# Shaping a minibinder against bacterial arsenate reductase

An arginine stands at one edge of this site on bacterial arsenate reductase, beside helices that expose alanine, leucine and acidic side chains. The binder was a 67-residue minibinder that met this surface mainly through its first and third helices.

Target sequence: MSPCTIYHNPQCSTSRNALALMRERGVEPQIIEYLKTPPDRATLQSLIAASGRPVSDFVRRKEALFDELNLGGESVTDAERLDALAAHPRLLERPIVVTERGTRLGRPVDAVLDILPPTAA

Starting binder: GPPGEDDGLSPEERRALRLAARRWREMLRRLPSMTEAEARAELRYFNPVAARAMREVIRRHFAARNQ

This is the structural model for those sequences.
């Protein structure tokens, strides 16, 4: 049985809303608080690839670290962005939801509905 | 609101993040002039999460150089 997972920050309303959506649809995920249990580079790369979204969508531009690490620079590569995400978990955009139907960045949170069962189990 | 409900970091936490970011940037800047042994020795100055990430950066850097 494939586990469902949410990469979660309980201090983030969007992350809490995504978890609530999963539960309303009868899904109880493994909750990974990525600030406490940070995914490694290989995991991040796989998640982002599975989402179908560019790496840059997963880098939080509002963090002071974004500017400090010059992650908006014209010559910054996706490899460099992935390295930074692996090293500095606060940069990671959240929530990231994984089900047997796919992987989604929950921004907007409604994107998560695409990979949840159509009705409560 | 109350300090425990703030979405921001404490001043101490913010300083630690800025130091970690500076160490990361400086390491990347210096890496081309280091031997692999020197680079790996620098990992002891990184917190565990950043060290894990930098170890991978070091591995890729020196693998490419040895091509």
């Amino acid at each position: 049985m494939s586990p469902c997972t949410i990469y979660h920050n309980p201090q983030c309303s969007t992350s809490r809303n995504a978890l609530a959506l999963m539960r309303e649809r009868g899904v109880e995920p493994q909750i990974i608080e990525y600030l406490k249990t940070p995914p490694d580079r290989a995991t991040l790369q796989s998640l982002i690839a599975a989402s179908g979204r560019p790496v840059s969508d997963f880098v939080r531009r509002k963090e002071a670290l974004f500017d400090e690490l010059n992650l908006g620079g014209e010559s910054v590569t996706d490899a460099e962005r992935l390295d930074a995400l692996a090293a500095h978990p606060r940069l990671l955009e959240r929530p990231i939801v994984v089900t047997e139907r796919g992987t989604r960045l929950g921004r907007p949170v409604d994107a998560v509905l695409d990979i949840l069962p159509p009705t409560a189990a | 609101g109350p300090p425990g409900e703030d979405d921001g970091l404490s001043p101490e936490e913010r300083r630690a993040l800025r130091l970690a970011a500076r160490r990361w940037r400086e390491m990347l800047r210096r890496l081309p002039s280091m031997t692999e042994a020197e680079a790996r020795a620098e990992l002891r100055y990184f917190n565990p999460v950043a060290a894990r990430a930098m170890r991978e950066v070091i591995r890729r850097h020196f693998a490419a150089r040895n091509q």

All structures here were predicted, and every verdict on binding was computed from them rather than measured. Each mutant was built on the best design so far, called the reference, and compared with it. Changes always refer to the binder.

## 1. R25K and R60W

In helix 1, R25 touched target L69 and held target E68 through a salt bridge and a backbone hydrogen bond. In helix 3, R60 formed a salt bridge with target D83, close to the like-charged target R41. The mutant was predicted to bind far less avidly than the reference. It had no reliable placement on the target. Lysine has less reach than arginine and tryptophan has no charge, so either change could have been costly.

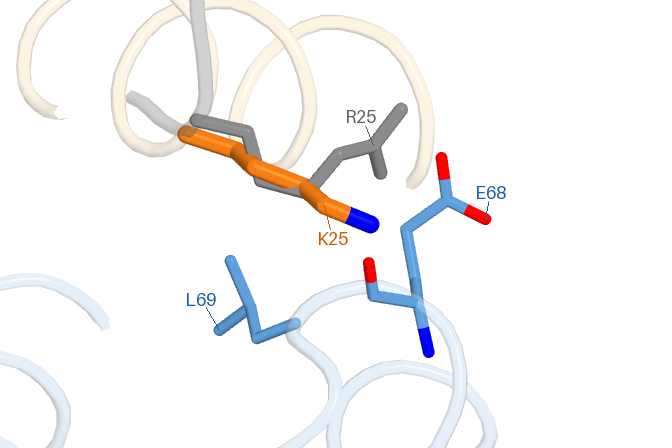
R25K beside target E68 and L69, with the old side chain gray, the new one orange and target residues blue. Throughout, dashed lines are the polar contacts of just the one model drawn; some don't hold up in repeat predictions, and the text doesn't count them.

## 2. A53S and E56D

A53 rested against target A86 and A87, while E56 only grazed target R41. By the model's reckoning, this mutant was a stronger binder, and it became the reference. S53 kept both alanine contacts and added a hydrogen bond to the backbone of target D83, while D56 remained peripheral. The new bond may have helped, but the changes were not tested separately.

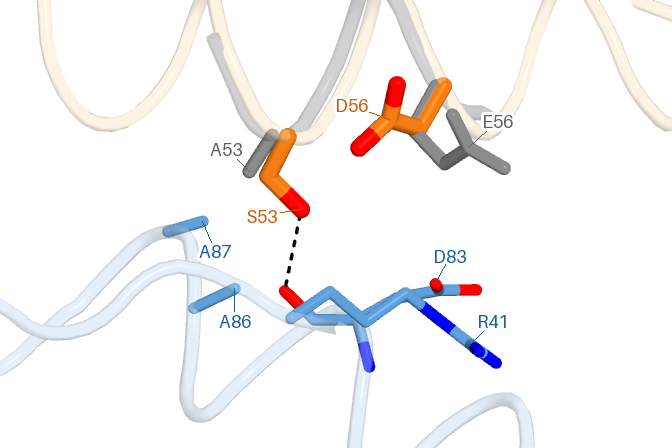
A53S and E56D with target R41, D83, A86 and A87.

## 3. A50E and S53Y

A50 brushed target A87, and S53 lay against target A86 and A87 while bonding to the D83 backbone. Predicted engagement fell sharply, and no dependable complex emerged. Tyrosine may have been too large where the helices approached closely, and glutamate would have brought charge to a nonpolar patch.

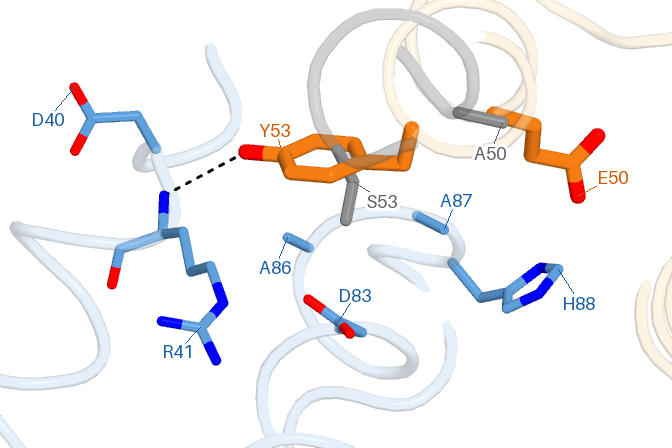
S53Y and A50E near target D83, A86, A87 and H88.

## 4. D6R and A50W

D6, in the binder's opening loop, sat near the like-charged target E63 and made a backbone hydrogen bond to target R90. A50 lightly touched target A87. Set against the reference, the mutant was a much weaker binder in the model, with an uncertain position. Tryptophan may have crowded the helices, although the loop's charge reversal could also have contributed.

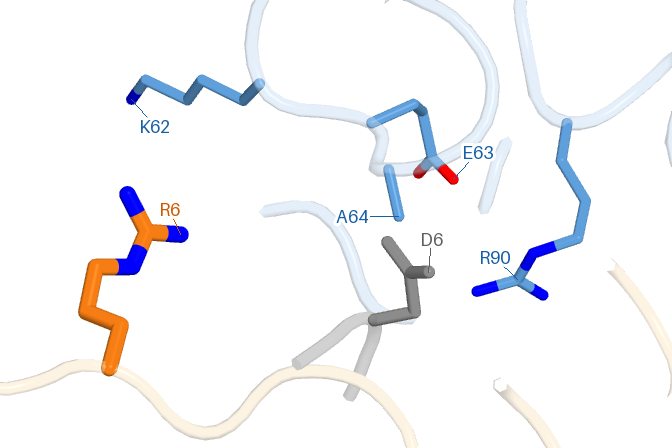
D6R near target K62, E63, A64 and R90.

## 5. R25N and R60Q

R25 touched target E68 and L69 and bonded to the E68 backbone, while R60 paired with target D83. This form was expected to grip the target far less tightly, and the model could not place it with confidence. Both amides can form hydrogen bonds, but they probably lacked the reach and charge suited to these acidic partners.

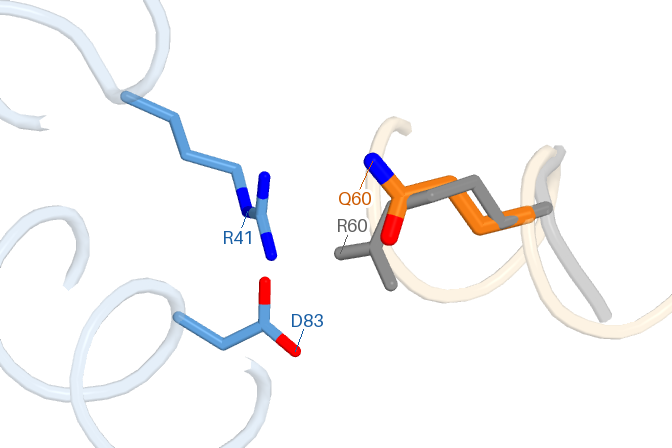
R60Q beside target R41 and D83.

## 6. R52V and R60M

R52 lay against target D40 and hydrogen-bonded to the backbone of target P38 and P39, while R60 bridged to target D83. The mutant was predicted to bind much less avidly, with no settled pose. Neither nonpolar side chain could reproduce those polar links, which may explain the loss.

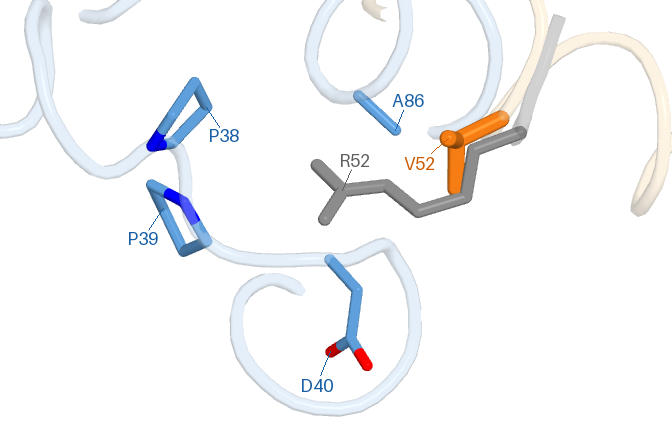
R52V near target P38, P39, D40 and A86.

## 7. D6Y and V49W

D6 lay near target E63 and bonded through its backbone to target R90. V49 nestled against target P38, A87 and P89. By the model's reckoning, the mutant was a far weaker binder, and its placement was unreliable. A space that suited valine may have been too shallow for tryptophan, though the tyrosine's part was unknown.

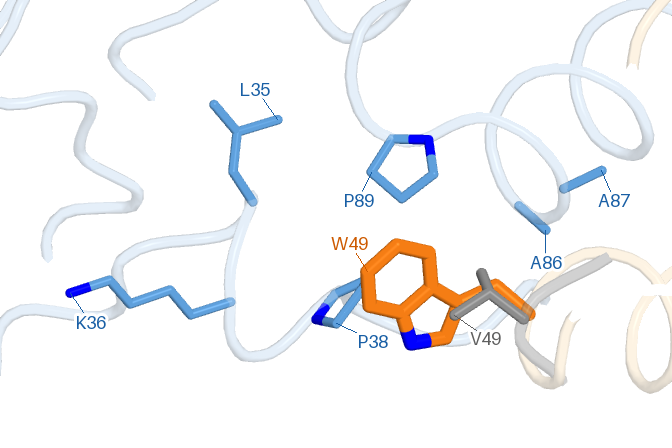
V49W among target L35, K36, P38, A87 and P89.

## 8. D6K and L17E

D6 again sat by target E63 and R90, while L17, in helix 1, leaned on target L65 and R90. Computed engagement improved, and both changes entered the reference. K6 hydrogen-bonded to the backbone of target K62. E17 kept the L65 contact and formed a salt bridge with R90, despite lying near the acidic E63. Binder A50 also settled against target A87. Better charge matching was a plausible reason, with the credit undivided between the changes.

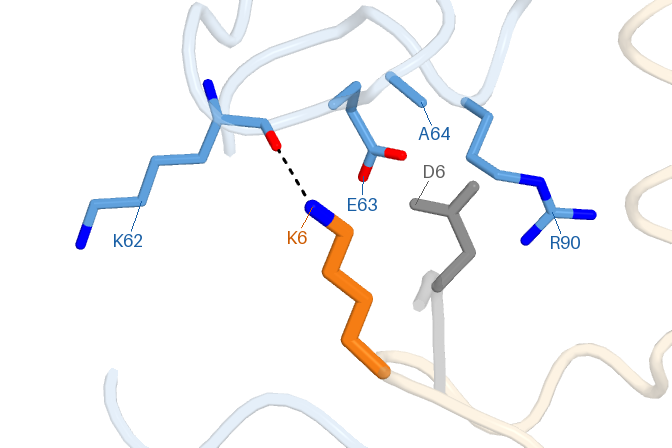
D6K near target K62, E63, A64 and R90.

## 9. R25E and A50S

R25 bonded to the backbone of target E68 and touched target L69, and A50 contacted target A87. Against the new reference, this mutant was a much weaker predicted binder, without a trustworthy pose. Glutamate could not donate arginine's hydrogen bond and may have been repelled by E68. The milder serine change was not isolated.

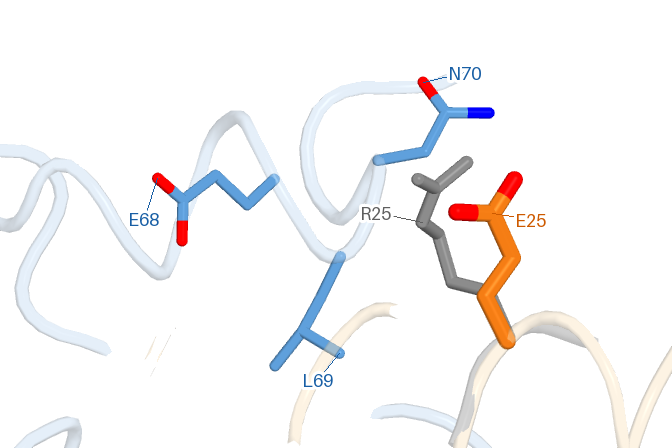
R25E beside target E68, L69 and N70.

## 10. R25Y and V57T

R25 held the same contacts with target E68 and L69, while V57 rested on target D83. This form gripped far less tightly in the model. Y25 touched target L69 and N70 and hydrogen-bonded to N70, but the E68 bond was gone. T57 scarcely reached D83, and binder A50 lost its contact with target A87. The new bond apparently did not make up for these losses.

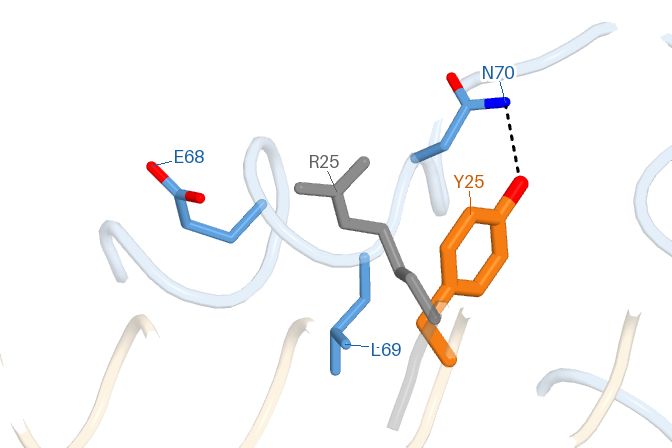
R25Y with target E68, L69 and N70.

## 11. R18N and A50L

R18, in helix 1, lay along target E68, and A50 sat against target A87. The mutant was expected to bind far less avidly, and no convincing arrangement was found. Asparagine removed a positive charge beside an acid, while leucine added bulk where room may have been scarce.

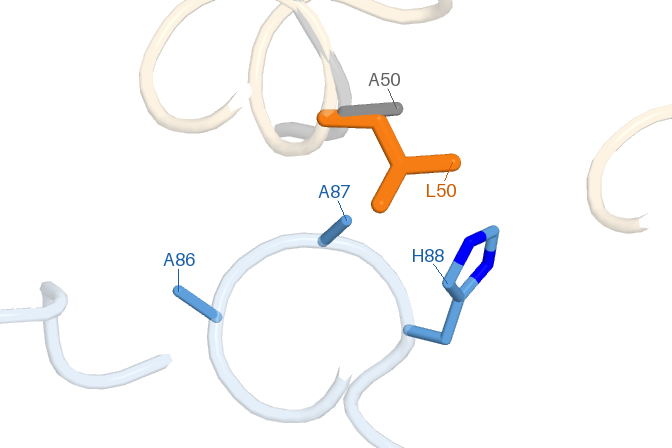
A50L near target A86, A87 and H88.

## 12. E17L and A21Q

E17 touched target L65 and bridged to target R90, while A21 faced target L69. By the model's reckoning, this was a much weaker binder, with no secure placement. Leucine had supported a complex at position 17 in earlier designs, so crowding by glutamine was a reasonable suspect, alongside the lost salt bridge.

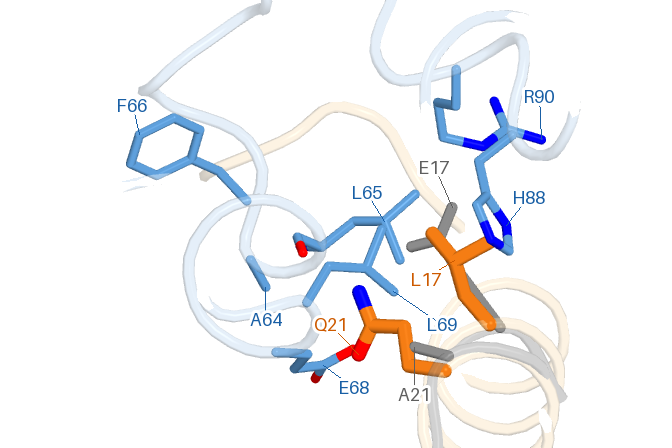
E17L and A21Q near target L65, E68, L69, H88 and R90.

## 13. G8E and S53A

G8, in the opening loop, had no consistent target contact. S53 touched target A86 and A87 and bonded to the D83 backbone. Predicted engagement rose, and this mutant became the reference. A53 kept the alanine contacts without the hydrogen bond, showing that bond to be dispensable here. Binder V49 and A50 lost contact with target A87. E8 made no lasting contact, but neighboring binder D7 gained a salt bridge to target R90. Replacing the flexible glycine may have repositioned the loop, and alanine may have steadied helix 3.

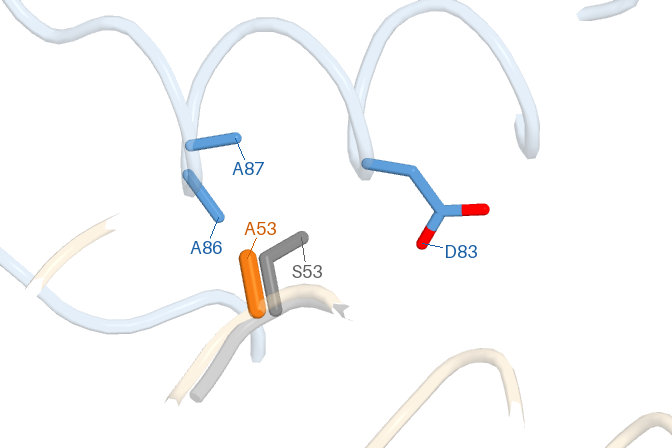
S53A against target D83, A86 and A87.

## 14. A20H and R60A

A20 skimmed target H88, while R60 touched target R41 and bridged to target D83. Set against the reference, the mutant was a weaker predicted binder. H20 still only skimmed H88, A60 lost hold of the target, and the bridge from binder D7 to target R90 disappeared. Any relief from repulsion by R41 seemed insufficient to offset the lost salt bridges.

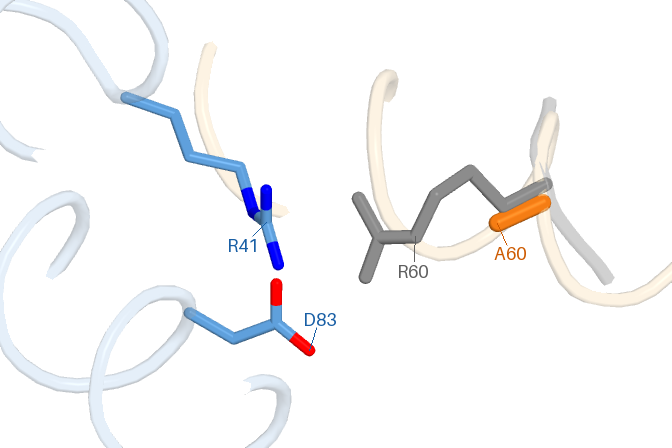
R60A beside target R41 and D83.

## 15. R14Q and A53F

R14 formed a salt bridge with target E68, and A53 fitted against target A86 and A87. This form was expected to grip much less tightly, and its pose was unresolved. Like tyrosine before it, phenylalanine was probably too large for position 53, though the missing charge at 14 may also have mattered.

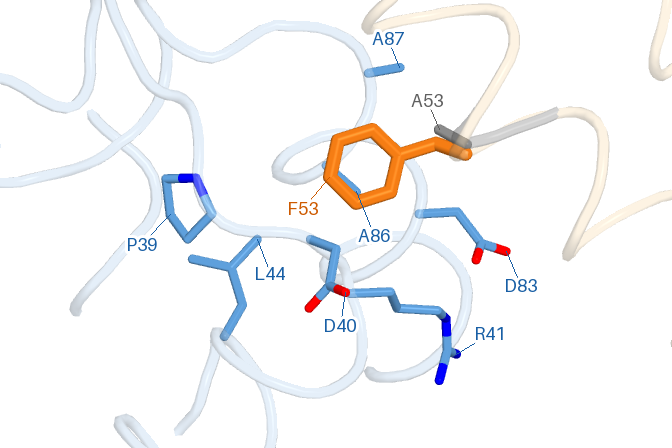
A53F near target D40, R41, D83, A86 and A87.

## 16. E17L and R18G

E17 touched target L65 and paired with target R90, while R18 rested along the nearby target E68. The mutant was predicted to bind far less avidly and could not be placed reliably. Leucine could not make the salt bridge, and glycine both removed a contacting side chain and may have loosened helix 1.

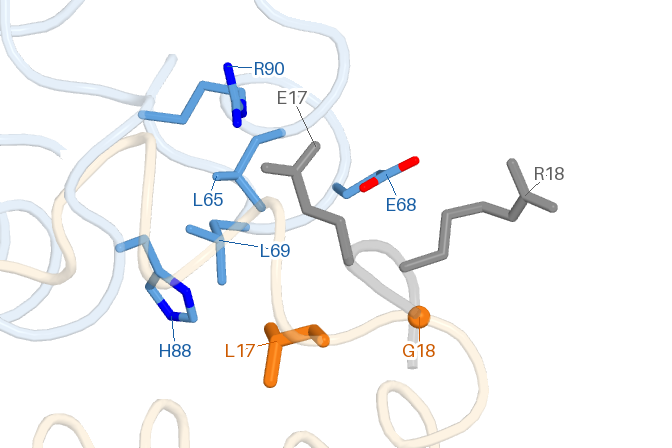
E17L and R18G near target L65, E68, L69 and R90.

## 17. E17L and R52A

E17 again met target L65 and R90, and R52 touched target D40 while bonding to the P38 and P39 backbone. By the model's reckoning, the mutant was a weaker binder. L17 touched R90 without a salt bridge, and A52 made no stable contact. Binder V49 regained target A87, but binder D7 lost its bridge to R90. The missing polar links probably explained the decline. Because a pose survived here with E17L, R18G likely contributed to the previous mutant's larger loss.

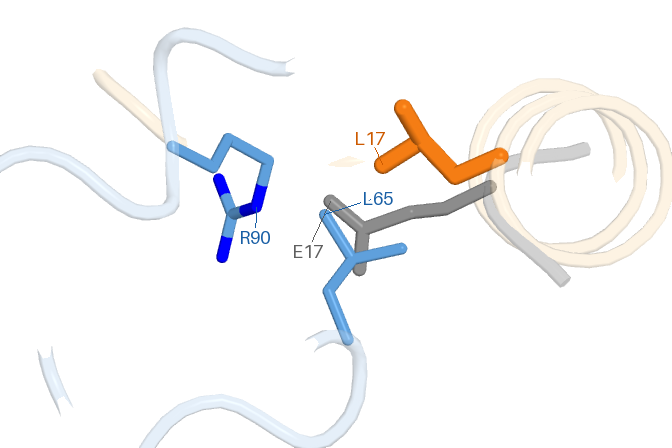
E17L with target L65 and R90.

## 18. D7Y and R60Y

D7 touched target Q11 and bridged to target R90 near the acidic E63, while R60 touched target R41 and bridged to target D83. Computed engagement dropped steeply, leaving no credible pose. The tyrosines removed charge pairing in both the loop and helix 3, and their bulk may have added to the cost.

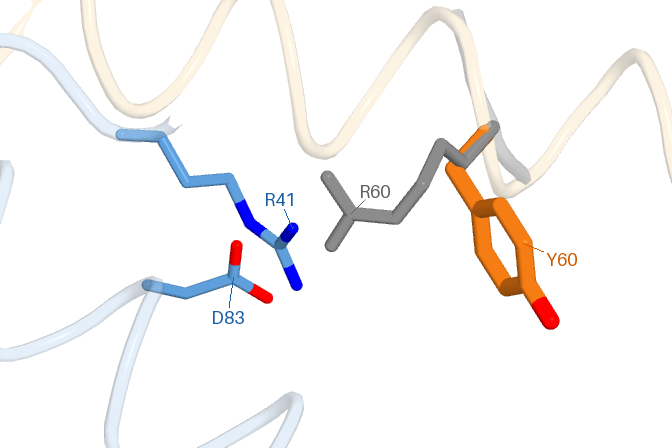
R60Y beside target R41 and D83.

## The final design and what the target wants

The best design was mutant 13, which carried D6K, G8E, L17E and E56D, with alanine restored at 53. It had a confidently modelled interface and was predicted to bind far better than the starting binder.

Final binder: GPPGEKDELSPEERRAERLAARRWREMLRRLPSMTEAEARAELRYFNPVAARAMRDVIRRHFAARNQ

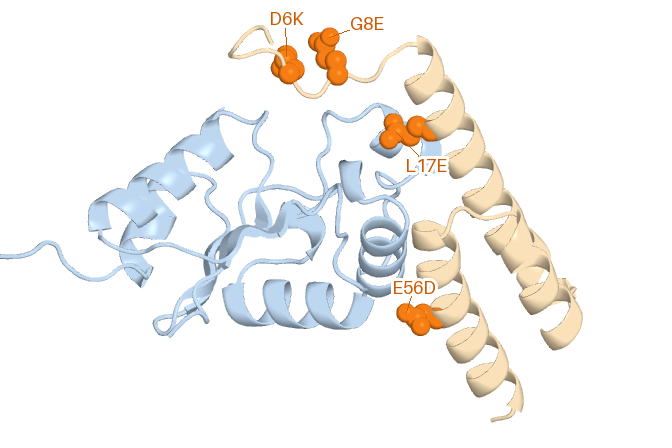
The final complex, with the target pale blue, the binder pale orange and side chains that differ from the start as orange spheres.

Since changes came in pairs, the preferences at individual positions remained inferences. The predictions favored a compact nonpolar center. Binder A21 met target L69, V49 met target P38 and P89, A53 met target A86 and A87, and V57 rested on target D83. Binder W24, which was never changed, spanned target L69, D83, A87 and H88.

Around that center, the predictions favored matched charges and long hydrogen-bond donors. Target R90 was served by acidic binder D7 and E17, with L9 alongside, and target E68 by binder R14, R18 and R25. Binder R52 reached the backbone of target P38 and P39, and R60 paired with target D83. The predictions argued against replacing these arginines, removing the acids facing R90, or adding bulk at binder positions 21, 49, 50 and 53, although serine was tolerated at 53.